The target is a PD(D/E)XK endonuclease domain-containing protein from Actinomycetota, possibly just one domain of it. The binding site spans strands and neighboring loops, where several arginines surround a small hydrophobic patch and a glycine-rich stretch. The binder is a nanobody, numbered sequentially along its chain rather than by an antibody scheme. All structures and binding effects here are computed, not measured.

Target sequence: MKLPPPSESSHPVDVGLRTEAHITGELVRRGYTVLLPFGVNQRYDLVLDDGGRFVRVQCKTGRLRHGVVLFSGISVRCNTREILTRGYEGEVELFLISCPDNDRIYAVPIEEVTGGCGSLRVAPTRNGQRRRVRWARDYELPG

Starting nanobody: EVQLVESGGGLVQAGGSLRLSCVASGIDIEDDILAWYRQPPGNERDWVATIYDDWTIYADSVKGRFTVSRDNAKNTLYLQMNSLEPEDTATYYCWDKDYDIWGQGTLVTVSS

A model of the two together, with the target as the first chain:
């Protein structure tokens, strides 16, 4: 028996599900203990237990565009009342970003994400500006 | 000297449209991450939209009504604001994330 062809949905919920599944699987493969919230409407997707602390994580899909990995720093998971552009301060400590375009996962502390999005540079700027550059290689998962 | 100068603000009735401009000097904005923020009277500065190259992201409150764009030849960032609501009343600022610099702002007032 053959599996049917996979769905090609690009709906945000389906993309988000794939991102969470990919990150969760990679964390477990690397030996992290992952705790998943039970229920809905949580501001974080998972919790990392590193043996000494619990870290609340929001998973994000990053896209590589002209030398920069970009991801949203705003919530797209809301009940029907709360689809507002709220930050994650006090509710999440860490973004884990899966970038399908280069097959990398990045870990970015929430306090480093401003302007509604996170940005990690892979290639030098064309105009030579280097101020406040966050290089993607510095944020890859350990190992 | 790097400067950002906003223009295009004014008084408009609800349901109306305005186009804001932010002209940059002293740098070439082509490779920069640029954003619009707004500060409603008596409130904190809120993020509105961000653009890098042709990639854009919007705050939920403006999505579908506002469009951020850029013209690299004119070294200018734009914000097209349609279907304006009184809650959109604010001073609008442009921000260059790579330089961490702000313009002086342009006031938009939306009347009922």
């Amino acid at each position: 028996m053959k599996l049917p062809p996979p769905s090609e949905s690009s709906h945000p919920v389906d993309v988000g599900l794939r991102t969470e599944a990919h990150i969760t699987g990679e964390l477990v493969r690397r030996g992290y203990t992952v705790l998943l919230p039970f229920g809905v409407n949580q501001r974080y997707d998972l919790v990392l237990d590193d043996g000494g602390r619990f870290v609340r994580v929001q998973c994000k899909t990053g896209r590589l565009r002209h030398g920069v990995v970009l991801f949203s720093g705003i919530s797209v998971r809301c009940n029907t009342r709360e689809i507002l552009t709220r930050g994650y301060e006090g509710e999440v400590e860490l973004f884990l970003i899966s970038c399908p375009d280069n097959d990398r996962i990045y870990a970015v502390p929430i306090e480093e994400v401003t302007g509604g999005c996170g940005s990690l540079r892979v290639a030098p700027t064309r105009n030579g500006q280097r101020r406040r550059v966050r290089w993607a290689r510095d944020y890859e998962l350990p190992g | 000297e790097v400067q950002l100068v906003e223009s295009g603000g004014g008084l408009v009735q609800a349901g109306g449209s305005l186009r804001l401009s932010c002209v940059a000097s002293g740098i070439d904005i082509e490779d920069d991450i640029l954003a619009w923020y707004r500060q409603p009277p008596g409130n904190e500065r809120d993020w509105v939209a961000t653009i890098y190259d042709d990639w854009t992201i919007y705050a939920d409150s403006v999505k579908g009504r506002f469009t951020v764009s850029r013209d690299n030849a004119k070294n200018t960032l734009y914000l097209q604001m349609n279907s304006l609501e009184p809650e959109d009343t604010a001073t609008y600022y442009c921000w260059d994330k790579d330089y961490d610099i702000w313009g002086q702002g342009t006031l938009v007032t939306v009347s009922s």

Each variant is built on and compared with the reference, the best design so far, which is initially the starting nanobody. Substitutions always refer to the binder.

## Position 97

What does K97->D in CDR3 do? It is predicted to destabilize the complex severely. The lysine hydrogen-bonds to the backbone of target T114 and C117, whereas the aspartate variant has no reliable pose. Aspartate is shorter and cannot donate hydrogen bonds to backbone carbonyls, which probably explains the loss. The reference stays.

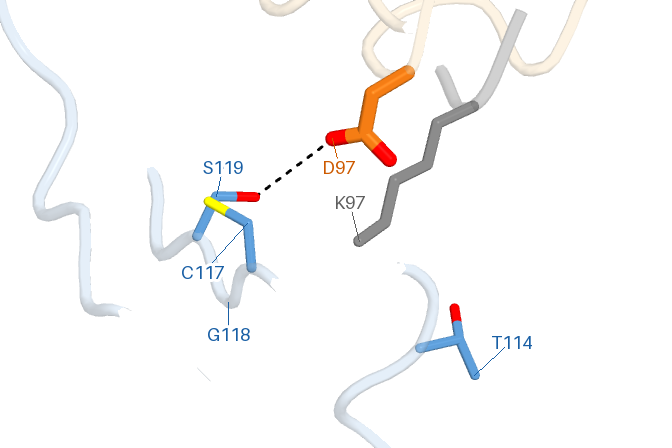
K97->D near target T114 and C117, with the old side chain gray, the new one orange and target residues blue. The close-ups each come from a single predicted structure, whose polar contacts are dashed; only those that persist from model to model count as bonds in the text.

## Positions 30 and 57

How does E30->D/I57->K, in CDR1 and CDR2, fare? Predicted binding is sharply reduced. In the reference, E30 forms a salt bridge with target R126, and I57 rests against target S72 and I74. The variant cannot be placed with confidence and is dropped. A shorter acid may reach less well, and lysine may suit a partly nonpolar spot poorly, but the effects cannot be separated.

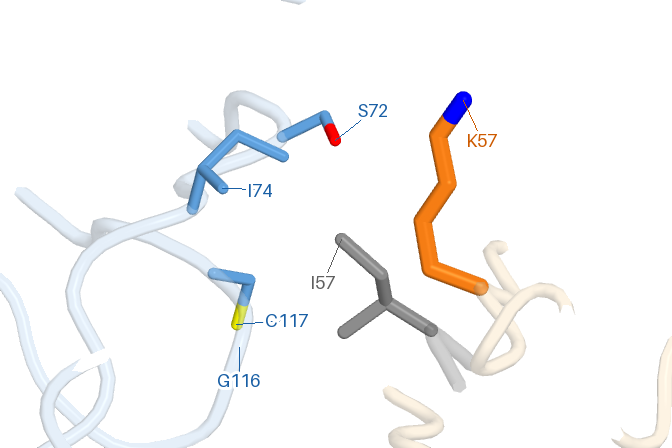
I57->K beside target S72 and I74.

## Positions 55 and 97

What follows from W55->A/K97->D, in CDR2 and CDR3? The pair is expected to hurt badly and is discarded. W55 lies against target R65, L70 and C117, a surface alanine is too small to cover, and the backbone bonding of binder K97 is given up too. No dependable pose emerges. Since K97->D alone has this effect, the variant reveals little about position 55.

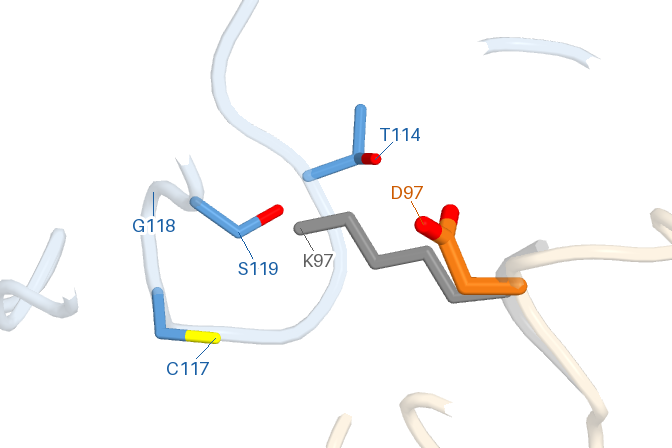
K97->D near target T114 and C117, with the variant laid onto the earlier design's pose.

## Position 30

What happens with E30->S in CDR1? Predicted binding is essentially unchanged. The glutamate's salt bridge with target R126 gives way to a glancing contact from serine. That bridge apparently contributes little, perhaps because binder D31 also pairs with this arginine. The reference is retained.

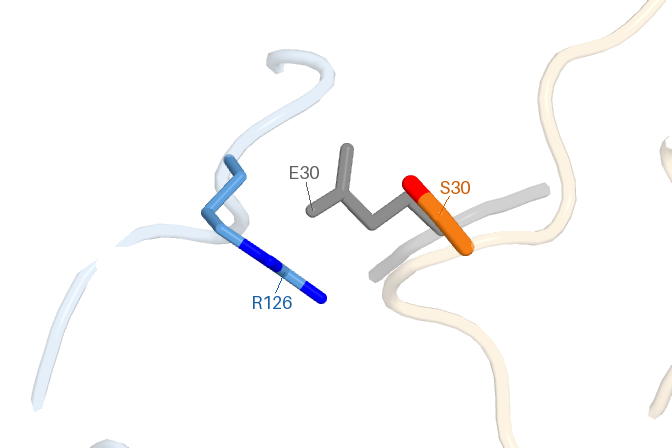
E30->S beside target R126.

## Positions 31 and 99

What is the effect of D31->Q/Y99->F, in CDR1 and CDR3? The pair is predicted to stabilize the complex, and it becomes the reference.

Q31 keeps the aspartate's backbone hydrogen bond to target R121 and its packing on target R126, but loses the salt bridge and hydrogen bond to R126. F99 still lies against target Q129 and now meets N127 too, while a backbone hydrogen bond to target R131 disappears. Elsewhere, binder I27 settles against target N127, and binder D28 forms a salt bridge with R126. Closer packing around N127 may explain the gain, though neither substitution can be credited alone.

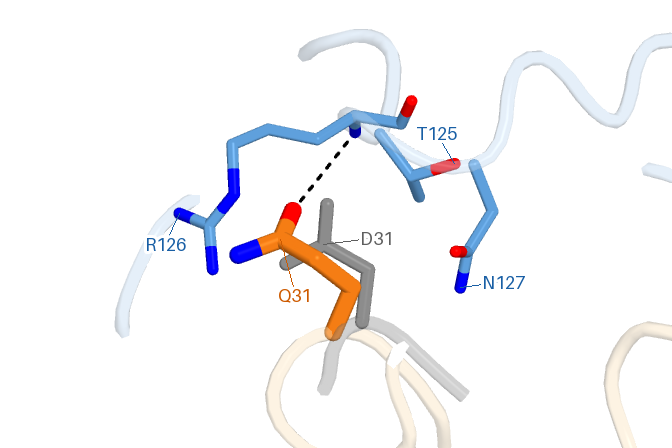
D31->Q beside target T125, R126 and N127.

## Position 55

How does the complex respond to W55->R in CDR2? The substitution is predicted to diminish binding greatly and is rejected. The tryptophan covers target R65, L70 and C117, while arginine yields no trustworthy pose. It probably sacrifices a broad nonpolar face while bringing positive charge close to R65.

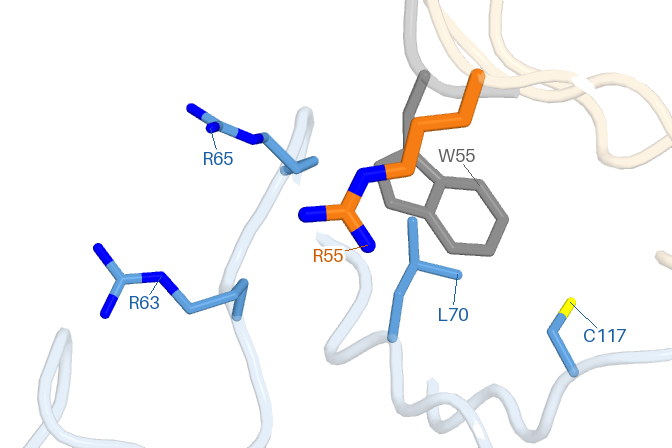
W55->R near target R63, R65, L70 and C117.

## Positions 27 and 57

What comes of I27->T/I57->K, in CDR1 and CDR2? The pair is expected to reduce affinity steeply, so the reference stands. Binder I27 leans on target N127, and binder I57 on target S72 and I74. With these more polar replacements, the pose is unresolved. I57->K is common to this variant and an earlier one that fares as poorly, which makes it a suspect without isolating it.

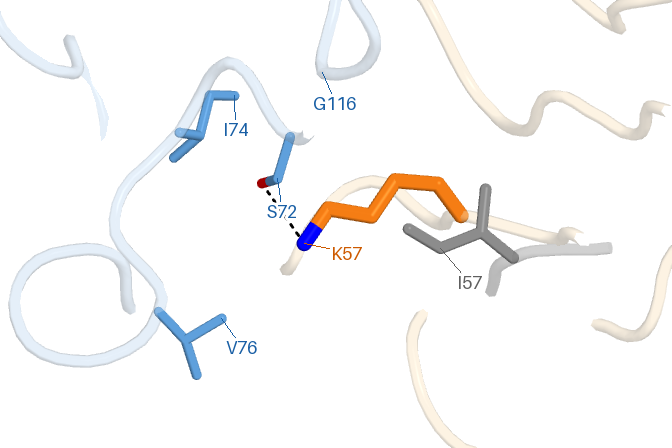
I57->K near target S72, I74 and V76.

## Position 100

What does D100->M in CDR3 bring? It is predicted to destabilize the complex strongly and is not kept. The aspartate sits against target R132 and forms a salt bridge with it. Methionine cannot pair with that charge, a plausible reason why the variant has no reliable placement.

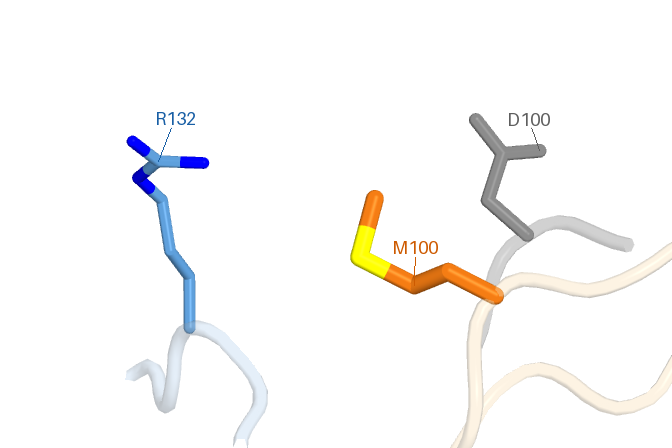
D100->M beside target R132.

## Position 54

How does D54->G in CDR2 compare? Predicted binding is about the same, and the reference stays. The salt bridge to target R65 vanishes, and glycine makes no lasting contact. Binder Q31 gains packing on target N127, while binder E30 loses its bridge to target R126. The charge pair with R65 appears dispensable.

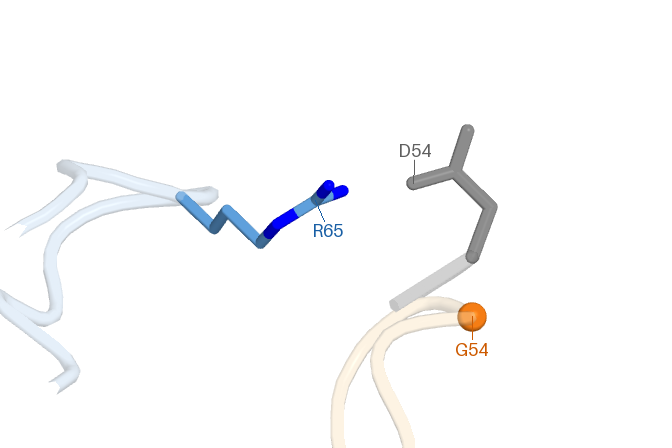
D54->G beside target R65.

## Position 33

What results from I33->S in CDR1? It is expected to hurt considerably and is set aside. The isoleucine only grazes target V68, L70, S119 and R121, yet the serine variant has no convincing pose. Such light contacts do not explain the loss well. Isoleucine may fill space between the partners or support the binder's own loops.

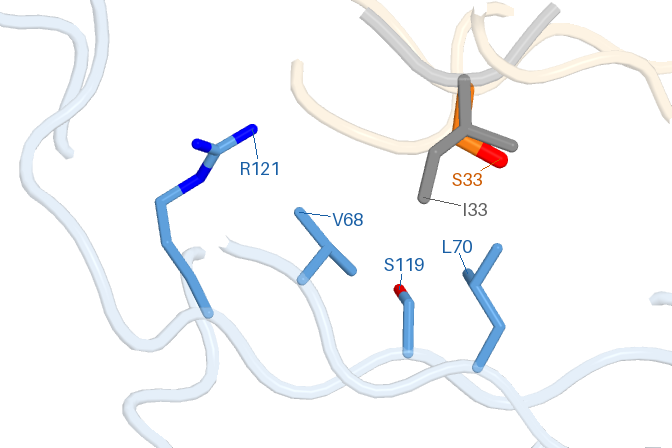
I33->S near target V68, L70, S119 and R121.

## Positions 55 and 98

Where does W55->M/D98->Y, in CDR2 and CDR3, lead? Predicted binding is greatly reduced, and the reference is kept. The substitutions remove the aromatic ring lying on target R65, L70 and C117, along with the acid that pairs with target R121. The pose becomes uncertain, and either change could be responsible.

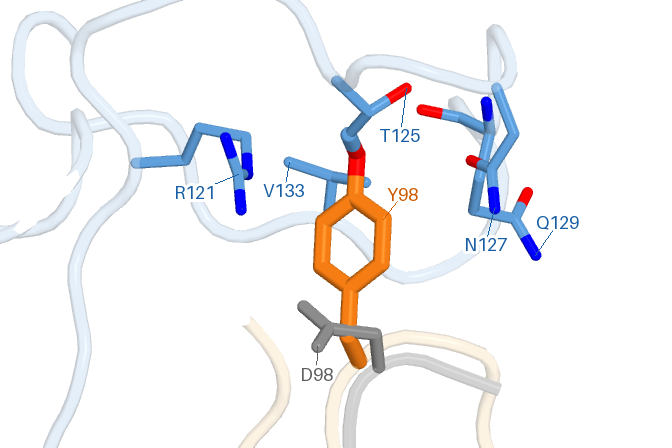
D98->Y near target R121, N127 and Q129.

## Position 52

What does Y52->L in CDR2 do? It is predicted to diminish binding substantially and is not adopted. Leucine still touches target R65, H66, V68 and L70, but lacks the tyrosine's hydrogen bond to the H66 backbone.

The pose shifts. Binder T50 trades its hydrogen bond to target G115 for packing on C117, while binder I27 and I57 leave target N127 and I74, respectively. Nonpolar contact alone seems insufficient here, and the ring and hydroxyl probably help hold the binder in position.

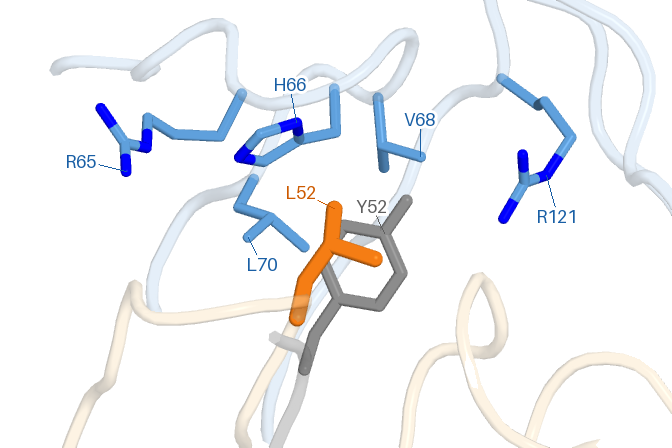
Y52->L against target R65, H66, V68 and L70.

## Position 28

How does D28->Y in CDR1 turn out? It is expected to enhance affinity, and the variant becomes the reference, carrying D31->Q/Y99->F with it.

Position 28 keeps its backbone hydrogen bond to target N127 but loses its salt bridge with target R126. Binder E30 also loses its bridge to R126, and binder D100 its packing on target R132, while binder Q31 gains packing on N127. That contact also appears with D54->G, which brings no predicted benefit, so the contacts do not fully explain this result. They do suggest that R126 needs no acidic partner.

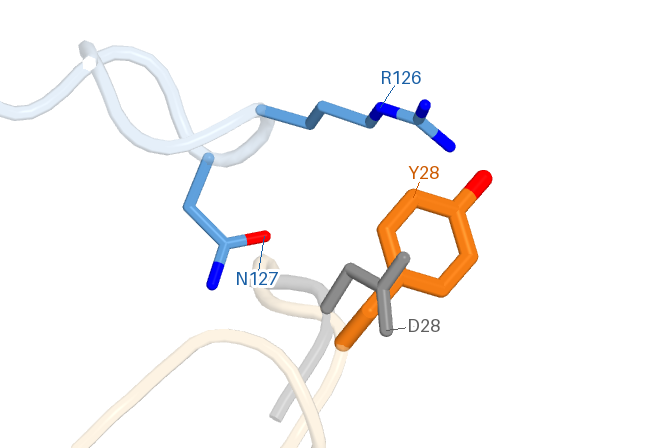
D28->Y beside target R126 and N127.

## Positions 32 and 50

What happens with D32->L/T50->L, in CDR1 and CDR2? The pair is predicted to destabilize the complex markedly and is dropped. D32 hydrogen-bonds to target N127, and T50 to the backbone of target G115. The leucines cannot make these bonds and merely brush the surface.

The binder shifts, with its Q31 losing packing on target R126 and N127 and its I57 leaving target S72. A restored salt bridge from binder E30 to target R126 and a new hydrogen bond from binder Y52 to the target R65 backbone do not compensate. The cost cannot be assigned to either leucine alone.

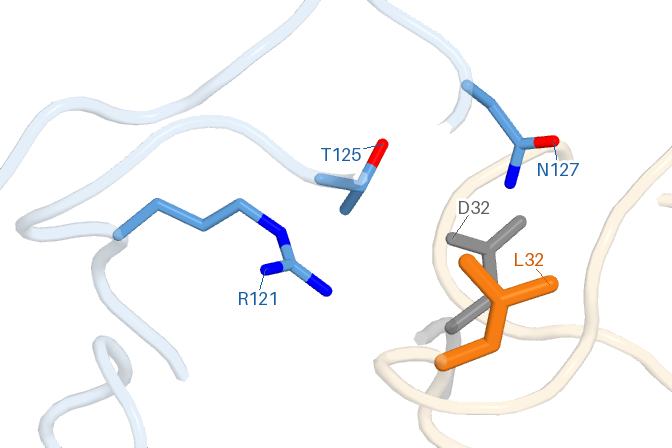
D32->L near target R121, T125 and N127.

## Position 57

What is the effect of I57->V in CDR2? Predicted binding is reduced, and the reference stays. Isoleucine rests on target S72, whereas valine only skims target I74 and G116. Framework residue Y37 of the binder gains packing on target G115, but this apparently does not offset the shorter side chain's lost reach.

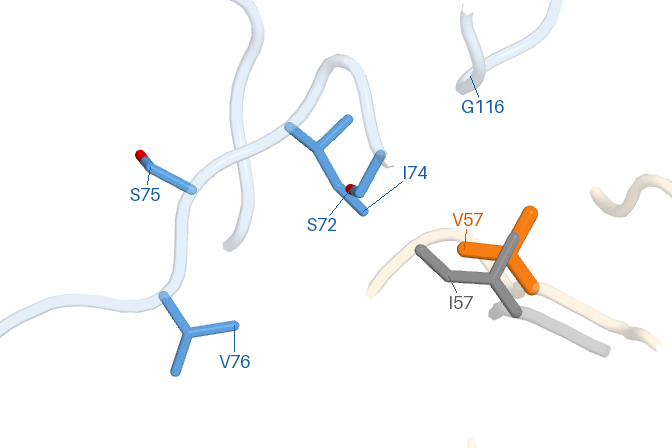
I57->V near target S72, I74 and G116.

## The resulting design

The best design carries D28->Y/D31->Q/Y99->F. Its predicted binding is much improved over the start, and its modelled interface is moderately confident.

Final nanobody: EVQLVESGGGLVQAGGSLRLSCVASGIYIEQDILAWYRQPPGNERDWVATIYDDWTIYADSVKGRFTVSRDNAKNTLYLQMNSLEPEDTATYYCWDKDFDIWGQGTLVTVSS

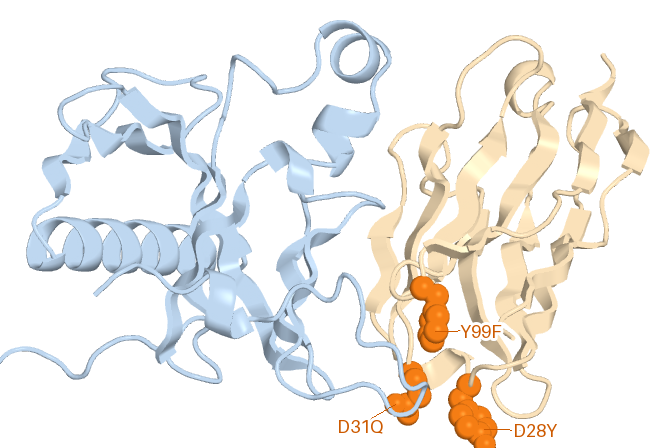
The whole final complex, with the target pale blue, the binder pale orange and side chains that differ from the start shown as orange spheres.

## What this target wants

Over the target surface around R65, H66, V68 and L70, the predictions favor aromatic residues in CDR2: tyrosine at binder position 52 for packing and backbone hydrogen bonding, and tryptophan at 55. They also favor isoleucine over serine at 33 and over valine at 57.

The target backbone from T114 to C117 appears to need hydrogen-bond donors. Binder K97 has the clearest support, while Y37, W47 and T50 all bond to target G115 in the model.

Around target N127, the predictions favor binder Y28 and the Q31/F99 pair, alongside the packing of I27 and the hydrogen bond from D32. Acids matter selectively despite the target's many arginines. Those at binder positions 28, 30, 31 and 54 appear replaceable. D100 is favored over methionine, although it is not among the final model's steady contacts, and D98, paired with target R121, is prudent to keep but never tested alone.

The predictions argue against reversing the charge at binder position 97, placing arginine at 55, removing the ring at 52 or trimming the isoleucines at 33 and 57. Less certainly, they disfavor lysine at 57 and replacing the hydrogen-bonding side chains at 32 and 50 with leucine.